# Substitutions in a minibinder against a bacterial ABM domain-containing protein

The target is a bacterial ABM domain-containing protein, or possibly one domain of it, with this sequence: MYTFETQATIVKSKLKKGNEMYSIIWRYEVKKKNQVRFETEYGKKGTWAKLFRDSDKYLGSFLHKNKDTTDIYLLIDTWTDERSYEDFKHANREAYDILCYKFEKLYEAEEKIGLFNLVQ

The starting design is a 93-residue minibinder: MSLKEKFKERYKEKFREEYKKNGEVNPSKYMSGDLMFAFGPDIFEKVTGKKPKFKNKEETHDFFDSLTEKQQLDIFKLAKKLVDEVIEEVKNE

Here is the predicted structure of the unmutated complex.
Amino acid sequence: MYTFETQATIVKSKLKKGNEMYSIIWRYEVKKKNQVRFETEYGKKGTWAKLFRDSDKYLGSFLHKNKDTTDIYLLIDTWTDERSYEDFKHANREAYDILCYKFEKLYEAEEKIGLFNLVQ
Amino acid sequence: MSLKEKFKERYKEKFREEYKKNGEVNPSKYMSGDLMFAFGPDIFEKVTGKKPKFKNKEETHDFFDSLTEKQQLDIFKLAKKLVDEVIEEVKNE
């Protein structure tokens, strides 16, 4: 039987990392013909999210479509901390690069808006 | 000419310039559709036995998408190996 201390340790570790919560914010320009496929792959149930879920430090991807400029998307990828994100990319370099390559055709532009820490 | 020698002829000087400017070479920068269109047929031949000719990047992506997951991984492992080996040569000059 597993103890409550094991689960409490996991929760406490995530809470500490959650206070440092790390977000990468991307802007994409996506022509209408590609929007259904783009939303599928970059959304919460898409191929990027499936890759990142191999890490328990990945907290989620939140894809937003601009209300007024409907070819523009904002993607917010959230991790417990910057090091966990960078370590994941390093350890999974081929898989990460394959997806970057496979999906680059879906958008006209990709811009990293910035790297953000949660303020609390 | 070997695969590595073809790769060096095309990219080694660019790696030198990036290393001189930045103190490092970013290997992921060279895993783009531009590299796969320009140099990819040689890599694809090594892994699949076929050396396709592409009119544009879309045909390159279509060919890549038609491959098995293992072939796709093997292509990127070979590309990574080529990039990393030449970066290391540049750093040791």

The site is a helical surface of the target, where A95, I98 and Y101 offer nonpolar contact among the charged R93, E94, D97, K102, E104 and K105. All other residues named below belong to the binder, which meets this surface mainly through helices 3 and 4. Structures and binding effects alike are computed rather than measured, and may be mistaken. Each mutant is made from, and compared with, the best design so far, called the incumbent.

## M36L + H61K

The predicted change in binding for M36L + H61K is a large decrease. In the starting design, M36 in helix 2 rests against target Y101, while H61 in helix 3 contacts Y101, E104 and K105, hydrogen-bonding to E104 and the Y101 backbone. The mutant cannot be placed reliably on the target. Losing the histidine ring may matter, but the two substitutions cannot be separated.

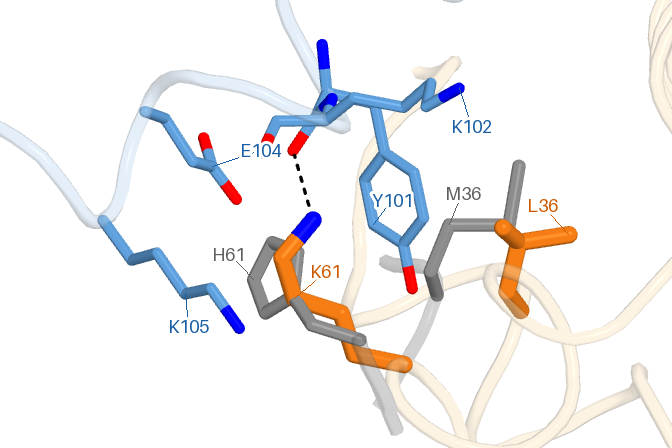
H61K and M36L near target Y101, K102, E104 and K105, with old side chains in gray, new ones in orange and target residues in blue. Dashes in these pictures mark polar contacts in a single prediction; some don't hold up in repeat predictions, and the text doesn't count them.

## F76E

Introduced into the incumbent, F76E is predicted to loosen binding greatly. F76 in helix 4 lies against target D97, I98 and Y101, and without it no dependable complex emerges. Glutamate probably both removes nonpolar packing and brings a repelling charge toward D97.

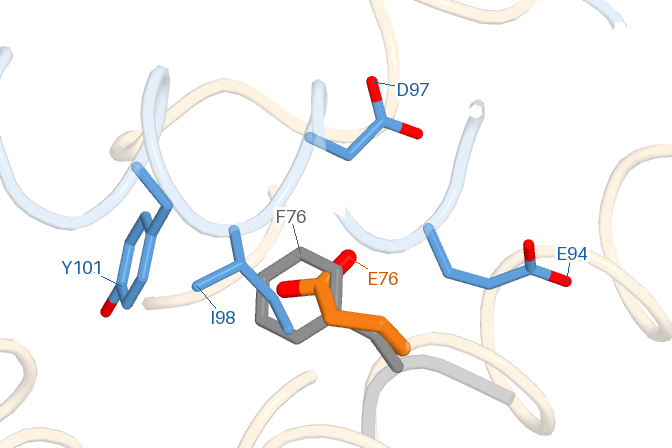
F76E with target E94, D97, I98 and Y101.

## K77R

K77R is expected to leave the binder holding the target more tightly. The helix 4 lysine only leans on target E94, whereas arginine adds a salt bridge, plausibly because its broad guanidinium group reaches the carboxylate more easily. This appears to outweigh lost packing of P27, F64 and L73 against target R93, I98 and E94, respectively. The mutant becomes the incumbent.

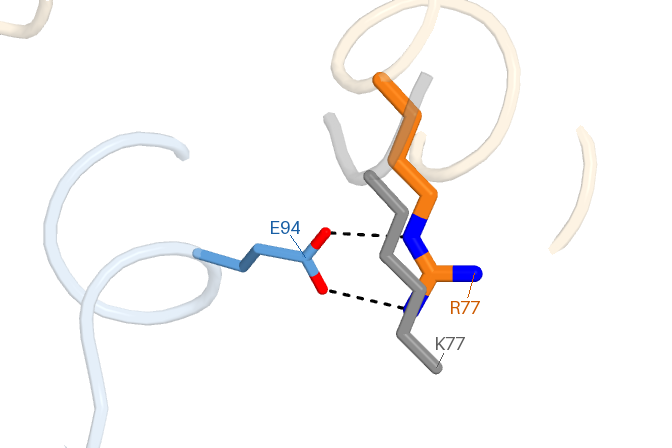
K77R with target E94.

## P52I

P52I renders the binder less potent in predicted binding. Neither side chain at this loop position has lasting contact with the target, and F64 and L73 actually gain packing against target I98. The contacts do not explain the decline, though proline may help hold the loop's shape.

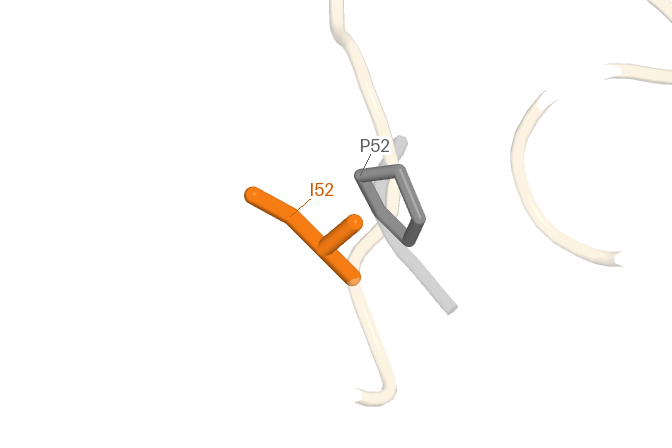
P52I, with no target residue near enough to be drawn.

## F64T + L73P

The F64T + L73P mutant is modelled as binding far worse. F64 in helix 3 normally covers target Y101 and K102, while L73 in helix 4 only grazes E94 and I98. The mutant has no well-defined binding mode. Threonine offers much less packing surface and proline may distort the helix, so either could be responsible.

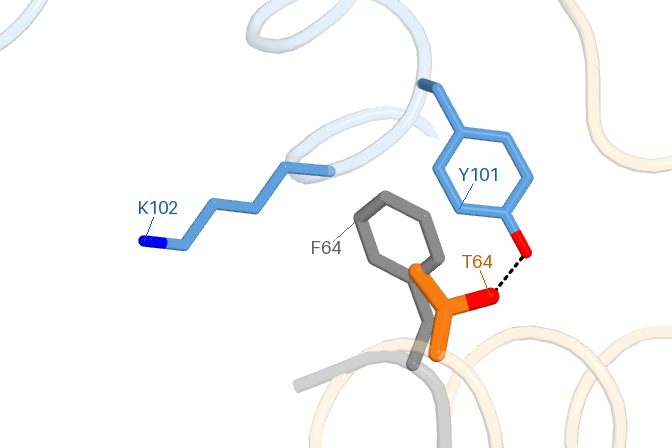
F64T with target Y101 and K102.

## S32G + D65V

The computed effect of S32G + D65V is a decrease in binding. D65 in helix 3 forms a salt bridge with target K105, whereas valine merely brushes K102. Loop residue 32 stays marginal, but its neighbour G33 and the helix 3 residue H61 lose their hydrogen bonds to target E104. These polar losses probably outweigh new packing on I98 and a new bond from H61 to the K102 backbone.

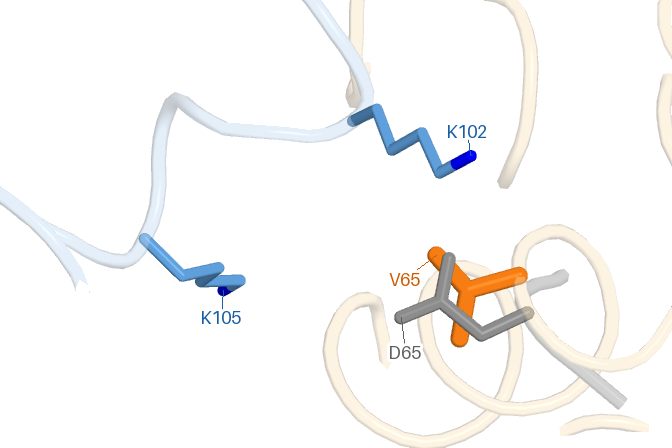
D65V with target K102 and K105.

## F64E + F76M

Built into the incumbent, F64E + F76M sharply loosens predicted binding. The two phenylalanines converge on target Y101 from helices 3 and 4, with F64 also reaching K102 and F76 reaching D97 and I98. No reliable arrangement is found for the mutant, suggesting that a carboxylate and a flexible methionine cannot together replace these rings.

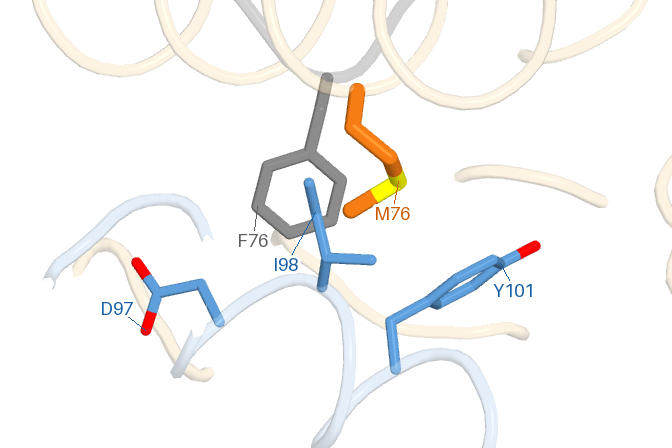
F76M with target D97, I98 and Y101.

## D65N + R77E

By prediction, D65N + R77E leaves the binder gripping the target far less tightly. D65 and R77 form salt bridges with target K105 and E94, respectively, and the mutant's position on the target is uncertain. A likely reason is that asparagine removes the charge facing K105 while glutamate sets a like charge against E94.

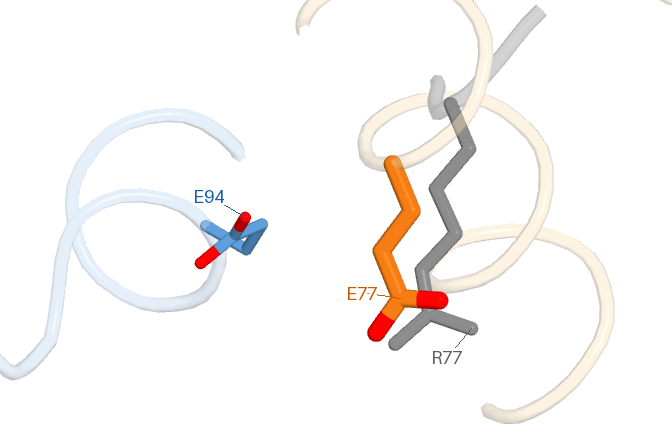
R77E with target E94.

## S28I + L73F

S28I + L73F renders the binder much less potent in modelled binding. Loop residue S28 hydrogen-bonds to target D97, whereas isoleucine has no hydroxyl and only skims R93 and D97. In helix 4, F73 turns leucine's glancing contact into packing against target E94, A95 and I98. The contacts point toward the lost hydrogen bond as the cost, although this pair does not isolate it.

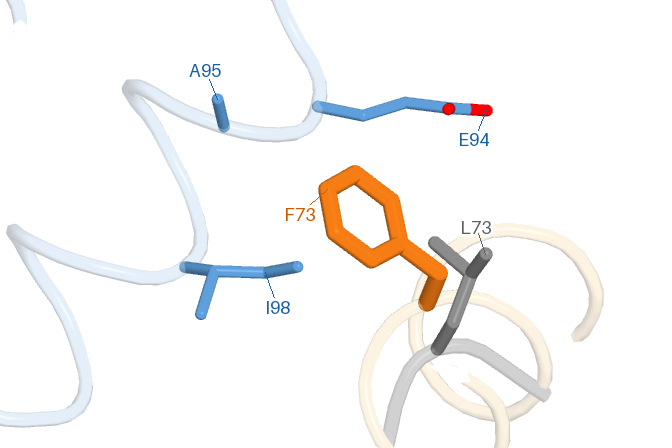
L73F with target E94, A95 and I98.

## S32N + K80Q

The S32N + K80Q mutant is predicted to bind better. In the incumbent, K80 in helix 4 has no persistent partner, but glutamine lies against target R93 and hydrogen-bonds to D97. A neutral amide plausibly suits the neighbourhood of R93 better than another positive charge. P27, M31 and F64 also gain packing against R93, D97 and I98, respectively. Loop residue N32 remains as peripheral as serine, though it may contribute. Both substitutions are carried forward.

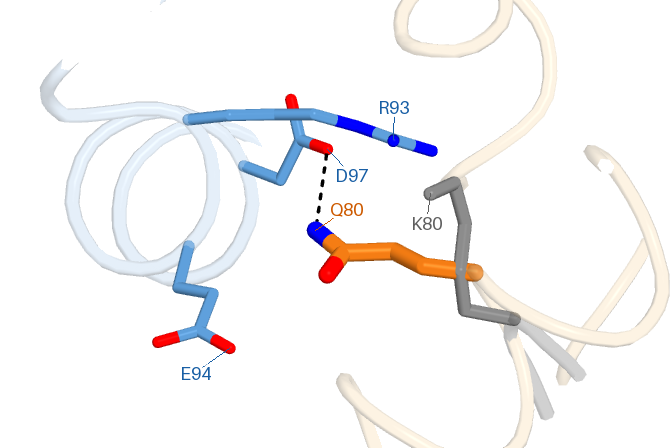
K80Q with target R93, E94 and D97.

## P27I + H61D

For P27I + H61D, the computed change is a large drop in binding. Loop residue P27 sits against target R93, which isoleucine scarcely reaches. D61 hydrogen-bonds to target Y101 but gives up histidine's packing on Y101, E104 and K105 and its bond to E104. Aspartate may be too small, and repelled by E104, but either substitution could drive the loss.

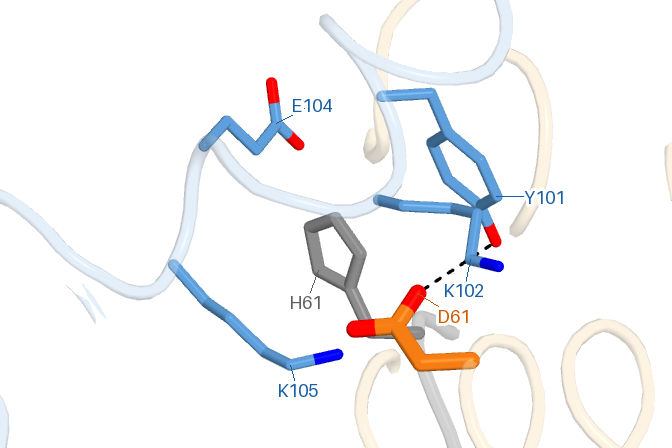
H61D with target Y101, K102, E104 and K105.

## L73Y

Added to the incumbent, L73Y tightens predicted binding. Leucine here contacts target I98, while tyrosine spreads across E94, A95 and I98, and the adjacent Q72 gains a hydrogen bond to target K102. The larger ring probably fills this patch better. Since F73 packs similarly, S28I becomes the likelier cause of that pair's decline. L73Y joins the incumbent.

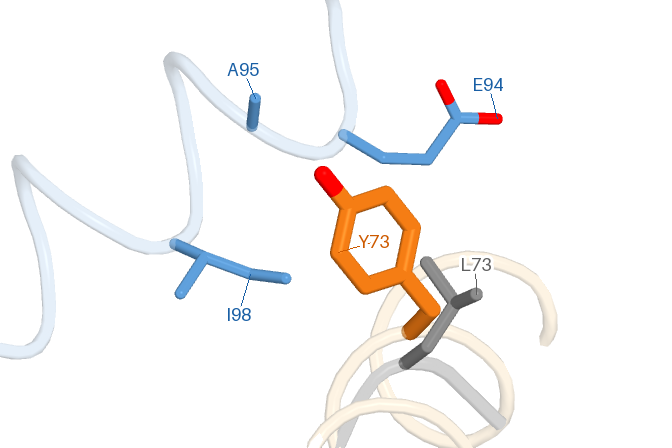
L73Y with target E94, A95 and I98.

## F76Y

F76Y is expected to leave the binder less tightly bound. Tyrosine gains a hydrogen bond to target D97 and contact with E94, but loses phenylalanine's packing on Y101. The bonds from Q72 to K102 and from Q80 to D97 also disappear. Accommodating the hydroxyl may draw the ring away from Y101 and compete with Q80.

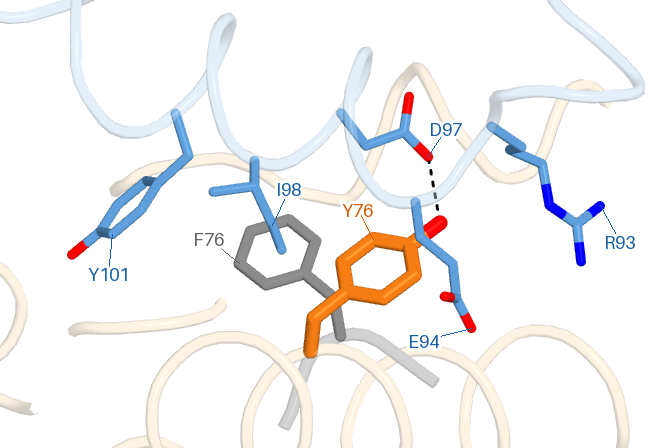
F76Y with target R93, E94, D97, I98 and Y101.

## Q72L

Q72L renders the binder far less potent in computed binding. Q72 in helix 4 hydrogen-bonds to target K102, which a leucine side chain cannot do, and the mutant yields no trustworthy complex. That bond alone hardly explains so large an effect, since earlier incumbents dock without it.

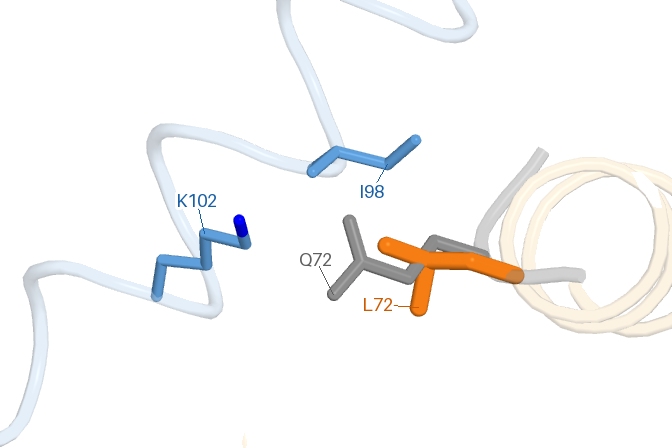
Q72L laid onto the earlier design's pose, with target I98 and K102.

## Q80N

The Q80N mutant binds about the same by prediction. The shorter amide keeps its packing on target R93 and trades the hydrogen bond to D97 for bonds to R93 and E94. R77 loses its salt bridge to E94, while T60 and H61 gain bonds to Y101. These exchanges apparently cancel, and the incumbent keeps Q80.

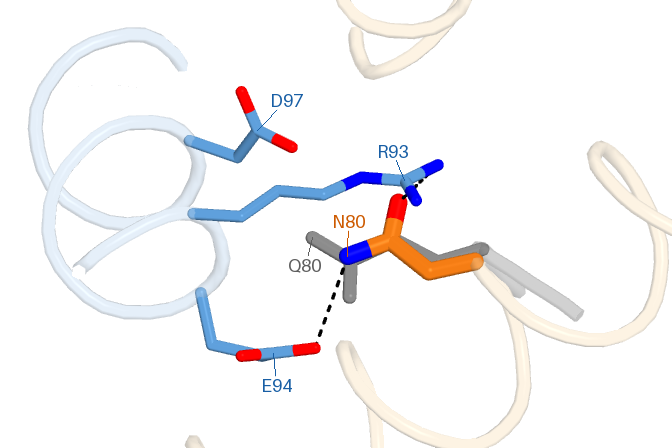
Q80N with target R93, E94 and D97.

## H61Y

The modelled change in binding for H61Y is essentially none. Tyrosine preserves histidine's packing on target Y101 and E104 and its hydrogen bond to E104, and adds contact with K105. T60 and the Y61 backbone gain bonds to Y101, while Q72 loses its bond to K102. Either polar ring seems to serve, and H61 is retained.

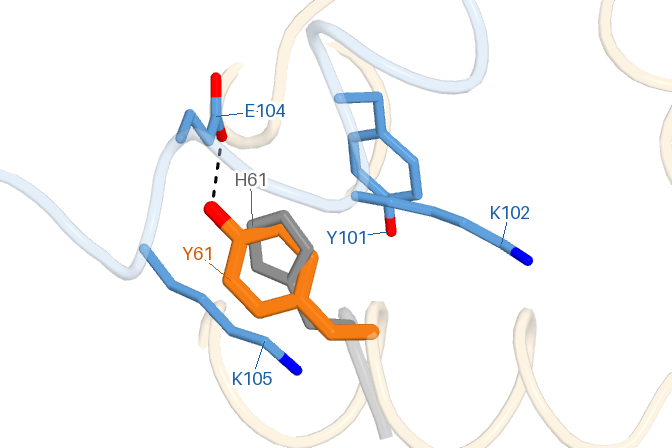
H61Y with target Y101, K102, E104 and K105.

## S32N + L73Y + K77R + K80Q

The best design overall carries these four substitutions. Its interface is modelled with confidence, and it is predicted to bind far better than the starting design.

Its sequence is: MSLKEKFKERYKEKFREEYKKNGEVNPSKYMNGDLMFAFGPDIFEKVTGKKPKFKNKEETHDFFDSLTEKQQYDIFRLAQKLVDEVIEEVKNE

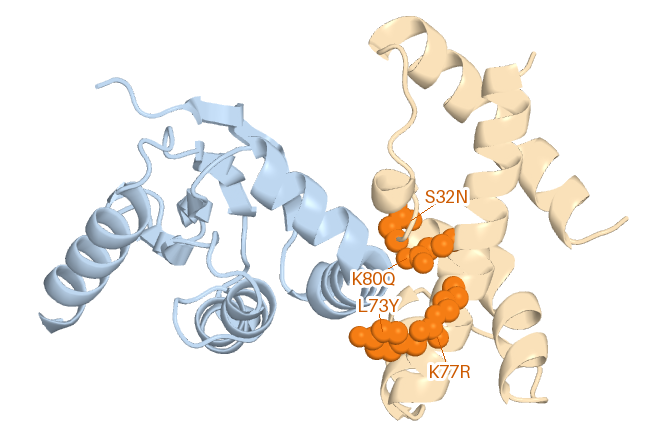
The final complex, with the target in pale blue, the binder in pale orange and side chains that differ from the start as orange spheres.

## What the target wants from a binder

The predictions favor an aromatic core over target I98 and Y101, with phenylalanine at binder positions 64 and 76 and tyrosine at 73 extending across E94 and A95. At position 61 they favor a hydrogen-bonding ring, histidine or tyrosine, facing target Y101 and E104.

Around this core they favor matched polar partners: R77 for target E94, a neutral amide at 80 beside R93, Q72 for K102 and, on evidence from paired substitutions only, D65 for K105 and S28 for D97. Packing by P27, M31 and M36, the G33 backbone bond to E104 and the D84 salt bridge to R93 complete the modelled interface, though none is tested alone.

The predictions disfavor an acid or an added hydroxyl at 76, leucine at 72 and isoleucine in place of the loop proline at 52. Less certainly, they argue against charged residues at 61, small or acidic residues at 64, proline at 73 and a negative charge at 77 facing target E94.